The surface this nanobody covers on its target, a YbjN domain-containing protein from Actinomycetaceae, is a stretch of beta strands and adjoining loops, with an acidic cluster beside a patch of aromatic and aliphatic side chains.

Target sequence: MRFLALLVEINGNFVKKGKESMGYIESNSADRLKIPTPVTQDRLKDLFNQRSWTWFVDNEGDLGGRWNGYTFYFLLTGTKQEILHILGGWGNPINPDRLPEARAFIADWHRKHLWPKVCSTLNDQGVVNIRVENTVDWESGATDEQLYQQIDCALGTGMQFFEALNEELSL

Starting nanobody: QVQLVESGGGLVQAGGSLRLSCAASGILFEDSAVAWYRQDPGKQRALVARIKAEWFIKYDDSVKGRFTISRDNAKNTVHLQMNSLKPEDTAVYYCNAYPEDTDEDYWGQGTQVTVSS

This is the structural model for those sequences.
Amino acid sequence: MRFLALLVEINGNFVKKGKESMGYIESNSADRLKIPTPVTQDRLKDLFNQRSWTWFVDNEGDLGGRWNGYTFYFLLTGTKQEILHILGGWGNPINPDRLPEARAFIADWHRKHLWPKVCSTLNDQGVVNIRVENTVDWESGATDEQLYQQIDCALGTGMQFFEALNEELSL
Amino acid sequence: QVQLVESGGGLVQAGGSLRLSCAASGILFEDSAVAWYRQDPGKQRALVARIKAEWFIKYDDSVKGRFTISRDNAKNTVHLQMNSLKPEDTAVYYCNAYPEDTDEDYWGQGTQVTVSS
């Protein structure tokens, strides 16, 4: 099951497929790829920098970035900050009358696909939120390759879902 | 220059509702985390609600289910719908924005909300 073939464009940045063809050249990179180490926000920033991805940290200290106009956050939780939650959102409003249709599409998506986890909510002000999630418990640490795999899956499948929903709802 | 202008405060009876609005200018609004804080006399400002992107929302536990934060990026506005108001909600409410490009907090002048018994 591979979603890493998706091309992702963020403000002129693309998720490049040439990583395998270019290889990992530096000894420090090879050490990280083979030895699981704790996941930290600084480590995530290093991985983003290696891909020339822009990122930000907000005034709550949360790491985020934008891909194809979608915002994703990379949250570390748990008592040892060992759980990486990757959350992405659909930033455009959805007419609340379309929520049953969107929820039917989400249910069908979950029956057919392993990723992402999709949540929808409707608040008492009629605001609909749809978000995608990918969560892994890295209690035993992760290699750089394992982290890239989670990140690529989260971004690729999350954006694939949003594009499919956009097409389904004719938005 | 950066401006955050709050409106919608006032006096309301317990159980009533108010809608606070904050109009922003001079910032990259859609790239900003935007929030409402409250300040009681002699205390530090406390977060009431924050919205990051249109979908990543956090509420203080005391207002969850009663208050709703929303944003309109086209109009550069953020709103706080305050329902089921209680006397304990009486405070000065401040709009806050944190744009990525300046990496600074910006604040409005505040708007008074008073909830009578």

Residues are numbered sequentially along each chain, not by an antibody scheme. Every structure and outcome here is computed, and none has been measured in the laboratory. Each candidate is made from the working design, the best so far, and replaces it only by coming out ahead.

What does Asp31Trp/Arg50Thr/Lys52Tyr, spanning CDR1 and CDR2, do to the starting design?

Result: It comes out far behind in the prediction, with no reliable pose. The original Asp31 forms a salt bridge with target Arg66, Arg50 pairs with target Glu60, and Lys52 with target Asp58, Glu60 and Asp62. Losing so much charge pairing is a likely cause, though no one swap can be blamed.

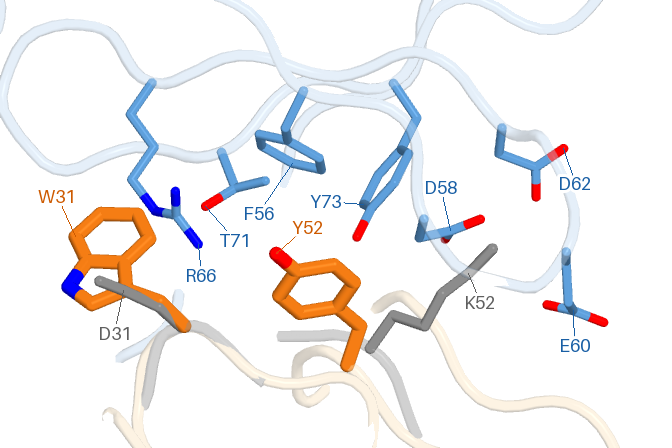
Lys52Tyr and Asp31Trp are laid onto the earlier pose near target Asp58, Glu60, Asp62 and Arg66, with old side chains gray, new ones orange and target residues blue. Each close-up shows one of several predicted models, with close polar atoms joined by dashes; the text counts only contacts that most of the models share.

How does Phe56Val in CDR2 fare?

Result: The predicted effect is strongly negative. The binder's Phe56 rests against target Tyr73 and Leu75, and with valine the nanobody cannot be placed with confidence. Valine is also hydrophobic, but probably too short to reach across this patch.

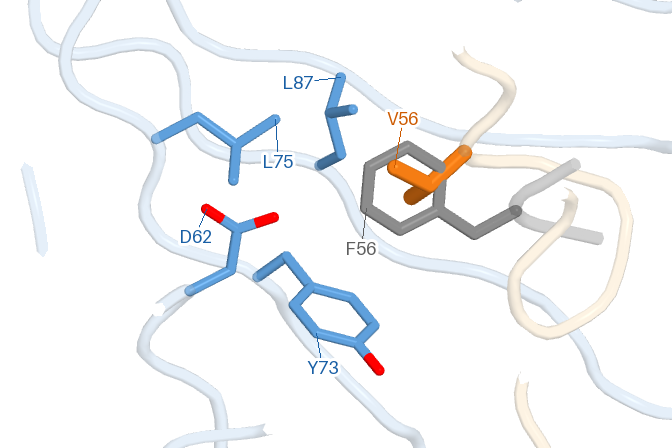
Phe56Val is shown beside target Tyr73, Leu75 and Leu87.

What follows from Arg50Lys/Ala53Pro/Tyr98Leu, in CDR2 and CDR3?

Result: The combination is computed to be highly unfavorable, and its pose is uncertain. Beforehand, Arg50 pairs with target Glu60, Ala53 grazes target Thr71, and Tyr98 lies on target Asp58 and Asn59. Lysine's shorter reach, proline's constraint on the backbone or leucine's branched shape could each contribute.

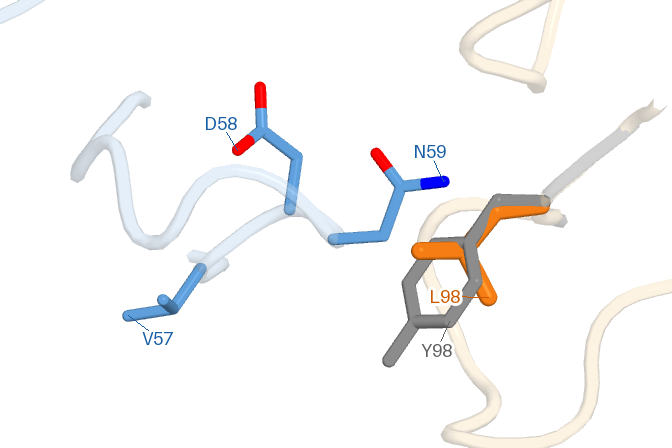
Tyr98Leu is laid onto the earlier pose by target Val57, Asp58 and Asn59.

Where does Glu54Ser/Pro99Asp/Glu100Pro, also in CDR2 and CDR3, leave the design?

Result: It comes out ahead in the prediction and becomes the working design. Ser54 only brushes target Gly91, where glutamate packed, and position 99 has no lasting contact either way. Pro100 keeps the contact with target Phe56, and binder Ala53 settles against target Thr71. However, binder positions 100 and 31 both lose salt bridges to target Arg66, and binder Trp55 leaves target Asn129, so the contacts do not readily explain the gain.

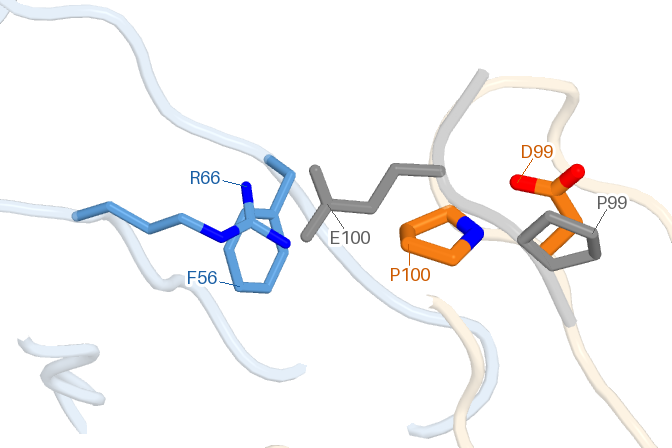
Glu100Pro and Pro99Asp appear with target Phe56 and Arg66.

What is the effect of Asp105Glu in CDR3?

Result: The modelled interaction gets stronger, and the swap is kept. The longer side chain trades a hydrogen bond to target Asn59 for a glancing contact, while binder Asp31 regains its salt bridge with target Arg66. The benefit may therefore be indirect.

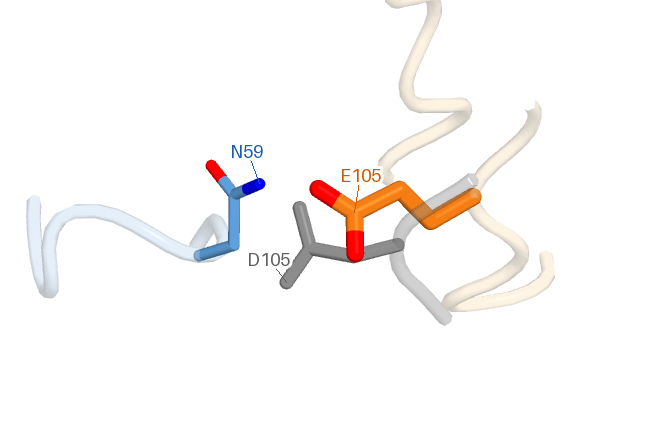
Asp105Glu is shown next to target Asn59.

How does the design respond to Ala53Ser in CDR2?

Result: The candidate falls far behind in the prediction. Serine still sits against target Thr71, but binder Asp31 loses its salt bridge to target Arg66, and framework Thr68 its hydrogen bond to target Asp124. The added hydroxyl may fit poorly here and nudge the rest of the interface.

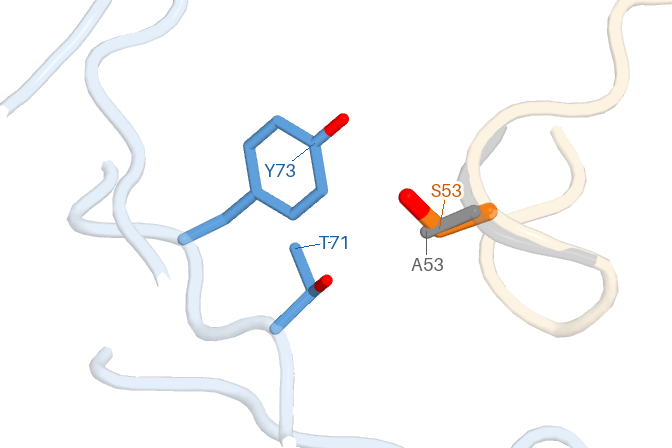
Ala53Ser appears beside target Thr71 and Tyr73.

What happens with Asp31Ser/Trp55Leu/Tyr98Ser, one swap in each CDR?

Result: The predicted effect is large and negative, and no dependable pose emerges. In the working design, Asp31 pairs with target Arg66, and Tyr98 covers target Asp58 and Asn59. Trp55 spreads over target Tyr73, Leu87, Gly88, Gly89 and Arg131, where the glycines leave room for a broad ring. The smaller replacements presumably give up too much surface and charge pairing between them.

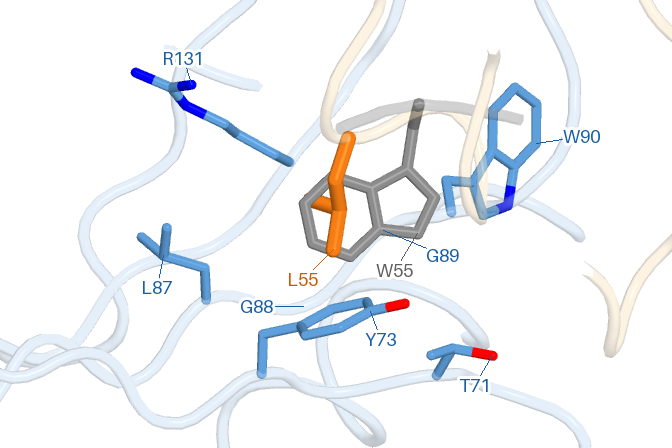
Trp55Leu is shown with target Tyr73, Leu87, Gly88, Gly89 and Arg131.

How does Asp103Ser in CDR3 compare?

Result: The prediction is essentially unchanged, and Asp103 stays. Neither side chain holds a contact with the target, which probably explains the indifference. A new backbone hydrogen bond from binder Asp31 to target Arg66 brings no evident advantage.

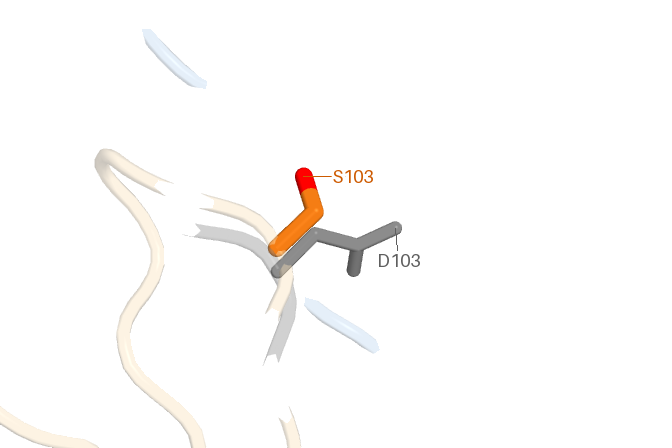
Asp103Ser is shown with no target residue close enough to draw.

What does Arg50His in CDR2 do?

Result: The modelled interaction gets weaker. Histidine still touches target Glu60, but a hydrogen bond replaces the salt bridge. Binder Lys58 also loses its bridge to that glutamate, and binder Thr68 its packing against target Asn123 and Gln125, although other contacts form. Histidine is mostly neutral, so this acidic site seems to prefer a full positive charge.

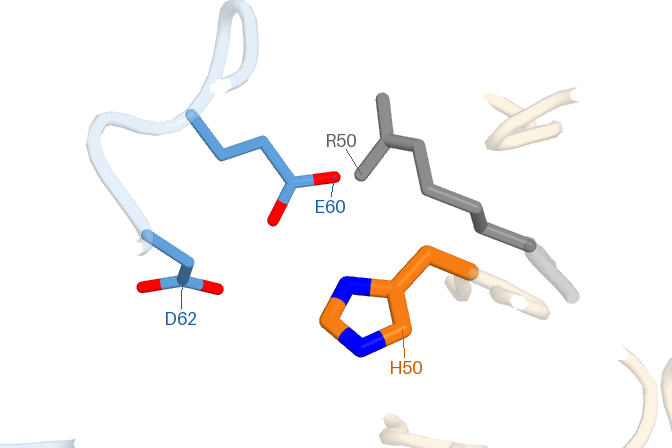
Arg50His appears near target Glu60 and Asp62.

How does Ala53Gly/Phe56Leu/Tyr98Phe, in CDR2 and CDR3, turn out?

Result: It is computed to be very unfavorable. Gly53 no longer reaches target Thr71, and Leu56 keeps target Tyr73 but loses Leu75 and Leu87. Phe98 retains tyrosine's packing without its hydrogen bond to the backbone of target Asn59. Thinner CDR2 packing is a plausible cause, in line with Phe56Val, but the three effects cannot be separated.

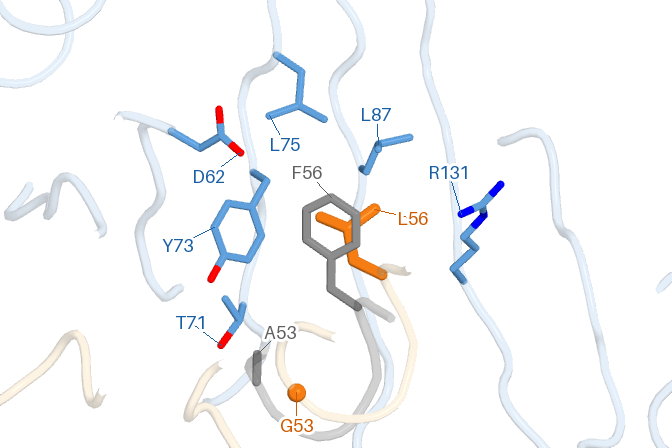
Phe56Leu and Ala53Gly are shown with target Thr71, Tyr73, Leu75 and Leu87.

What comes of Pro100Tyr in CDR3?

Result: This candidate lands far behind in the prediction. Tyrosine keeps the contact with target Phe56 and adds a hydrogen bond to target Tyr73, and binder Trp55, Tyr98 and Glu105 gain contacts too. These additions do not explain the outcome, though the large ring may be awkward to accommodate.

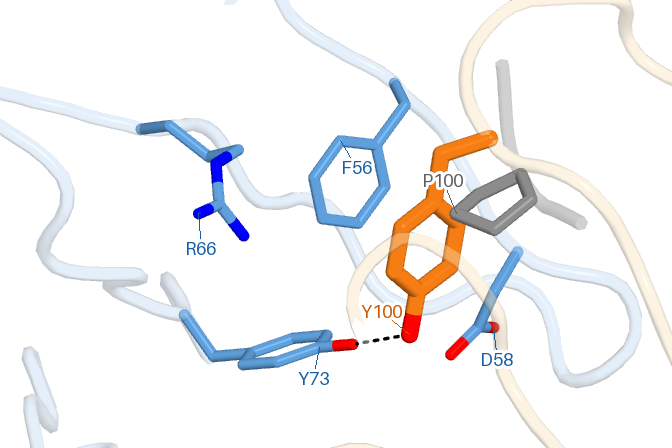
Pro100Tyr appears among target Phe56, Asp58, Arg66 and Tyr73.

What is the effect of Ser32Phe/Ala33Pro/Glu104Asp, in CDR1 and CDR3?

Result: The predicted effect is positive, and all three swaps join the working design. None of the old residues has a lasting target contact. Now Pro33 rests on target Asp58 and Phe32 skims target Arg66, while Asp104 stays clear. Binder Lys52 and Pro100 also close on Asp58 and binder Trp55 regains target Asn129, though binder Ala53 and Phe56 release target Thr71 and Leu87, respectively. Snugger packing around Asp58 may underlie the group's gain.

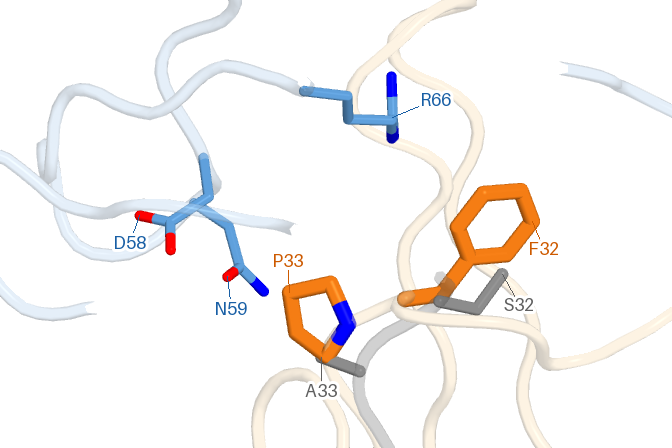
Ala33Pro and Ser32Phe are shown near target Asp58, Asn59 and Arg66.

How does Pro100Val in CDR3 fare?

Result: It is computed to be favorable and is carried forward. Like proline, valine lies against target Phe56 and Asp58. Elsewhere, binder Asp31 gains packing with target Thr71, and binder Ser54 a hydrogen bond to the backbone of target Trp90. A compact nonpolar side chain seems to suit this spot, and valine may supply it with a less constrained backbone.

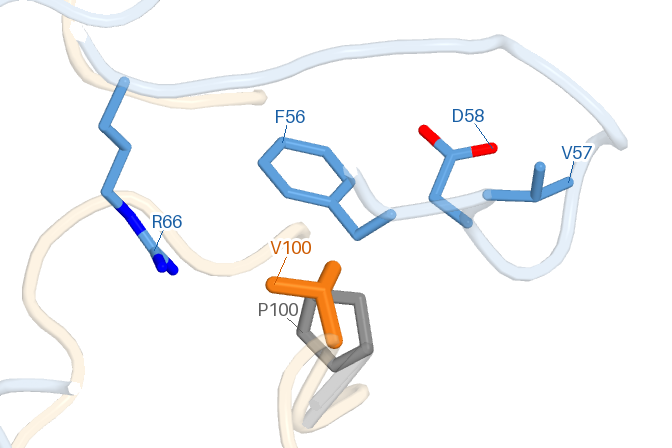
Pro100Val appears with target Phe56, Val57, Asp58 and Arg66.

What happens with Trp55Asn in CDR2?

Result: The modelled interaction gets much weaker. Of tryptophan's partners on the target, Tyr73, Leu87, Gly88, Gly89, Asn129 and Arg131, asparagine keeps only Asn129, to which it hydrogen bonds. The nanobody shifts, and its Phe56 comes off target Tyr73. A small polar group apparently cannot replace the broad ring as an anchor.

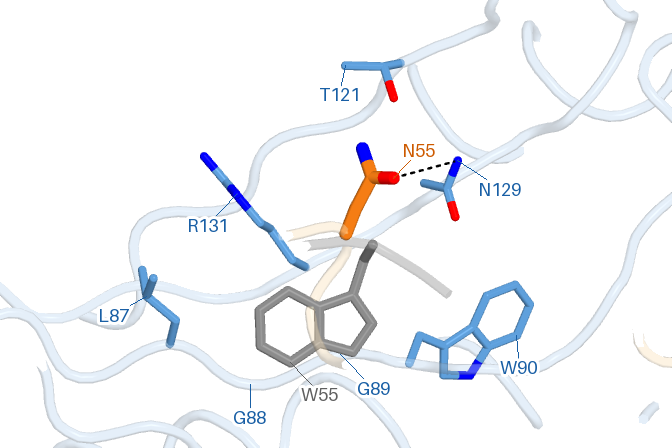
Trp55Asn is shown by target Leu87, Gly88, Gly89, Asn129 and Arg131.

What does Tyr98Ser in CDR3 do by itself?

Result: It comes out behind in the prediction. Serine still touches target Asn59 but no longer covers Asp58, and binder Ser54 loses its hydrogen bond to target Trp90. The side chain is probably too short to span the site.

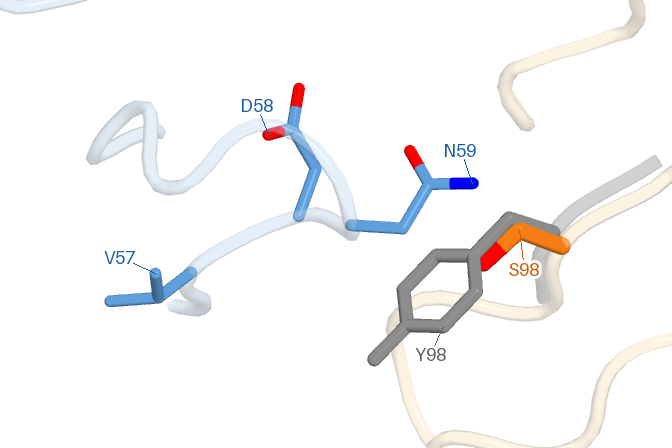
Tyr98Ser appears beside target Val57, Asp58 and Asn59.

What follows from Arg50Gly/Asn96Gly/Val100Lys, in CDR2 and CDR3?

Result: The set is computed to be strongly unfavorable, and the nanobody moves on the target. Gly50 hardly reaches target Glu60, where arginine made a salt bridge, and Gly96 gives up a faint contact with target Asn59. Lys100 exchanges valine's packing on target Phe56 and Asp58 for a positive charge near target Arg66, which also loses its bridge to binder Asp31. Lost pairing and repulsion between like charges plausibly both contribute.

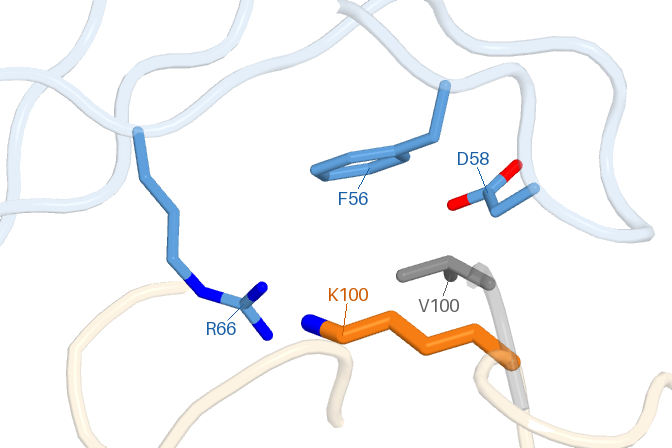
Val100Lys is shown with target Phe56, Asp58 and Arg66.

How does Tyr98Met in CDR3 compare with the working design?

Result: The predicted effect is about neutral, so tyrosine stays. Methionine likewise covers both target Asp58 and Asn59, suggesting that reach matters more here than aromaticity. Binder Asn96 and Glu105 gain hydrogen bonds to Asn59, perhaps offsetting the loss of the binder's Asp31 and Ser54 contacts that arrived with Pro100Val.

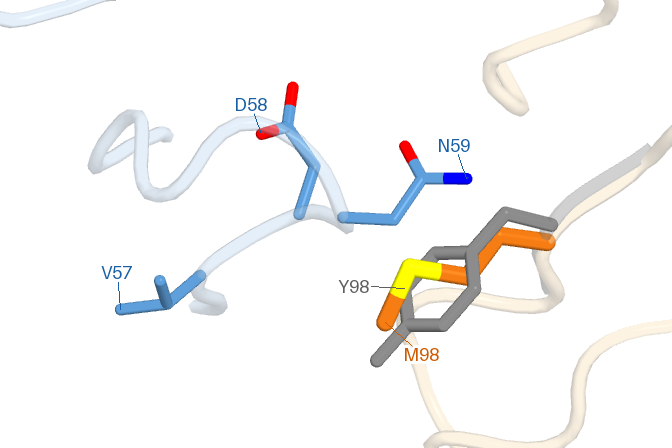
Tyr98Met appears next to target Val57, Asp58 and Asn59.

The best design overall is the one reached with Pro100Val, which differs from the start by Ser32Phe/Ala33Pro/Glu54Ser/Pro99Asp/Glu100Val/Glu104Asp/Asp105Glu. It comes out far ahead of the starting nanobody in the prediction, and its interface is modelled with confidence.

Final nanobody: QVQLVESGGGLVQAGGSLRLSCAASGILFEDFPVAWYRQDPGKQRALVARIKASWFIKYDDSVKGRFTISRDNAKNTVHLQMNSLKPEDTAVYYCNAYDVDTDDEYWGQGTQVTVSS

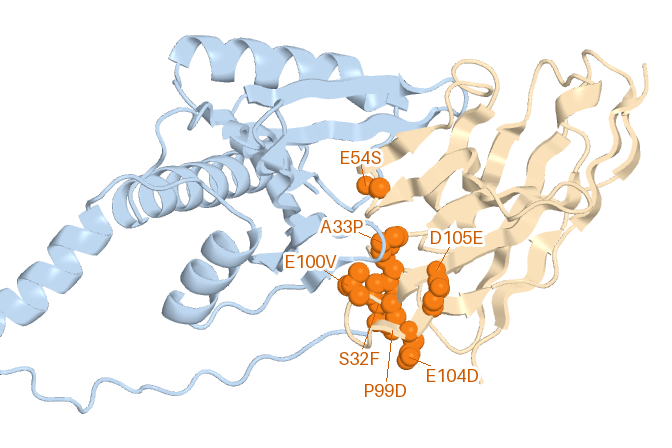
The whole final complex is shown with the target pale blue, the binder pale orange and the side chains that differ from the start as orange spheres.

Against this target, the predictions favor a binder anchored by two aromatic residues in CDR2: Trp55 over target Tyr73, Leu87, Gly88 and Gly89, and Phe56 on target Tyr73 and Leu75. Around them, they favor matched charges, with binder Arg50, Lys52 and Lys58 facing the target's acidic cluster of Asp58, Glu60 and Asp62, and binder Asp31 and Asp101 paired with target Arg66. In CDR3, position 98 does best with a side chain long enough to cover target Asp58 and Asn59, such as tyrosine or methionine, and position 100 with a compact nonpolar one against target Phe56. Binder Pro33 adds packing on target Asp58, while framework Arg19, Thr68 and Gln81 meet the target around Gln125.

The predictions count against shrinking the binder's rings at 55 or 56, removing the positive charge at 50, or placing serine at 53 or 98. They also disfavor tyrosine at 100, and probably a positive charge there beside target Arg66, though that is tested only alongside other swaps.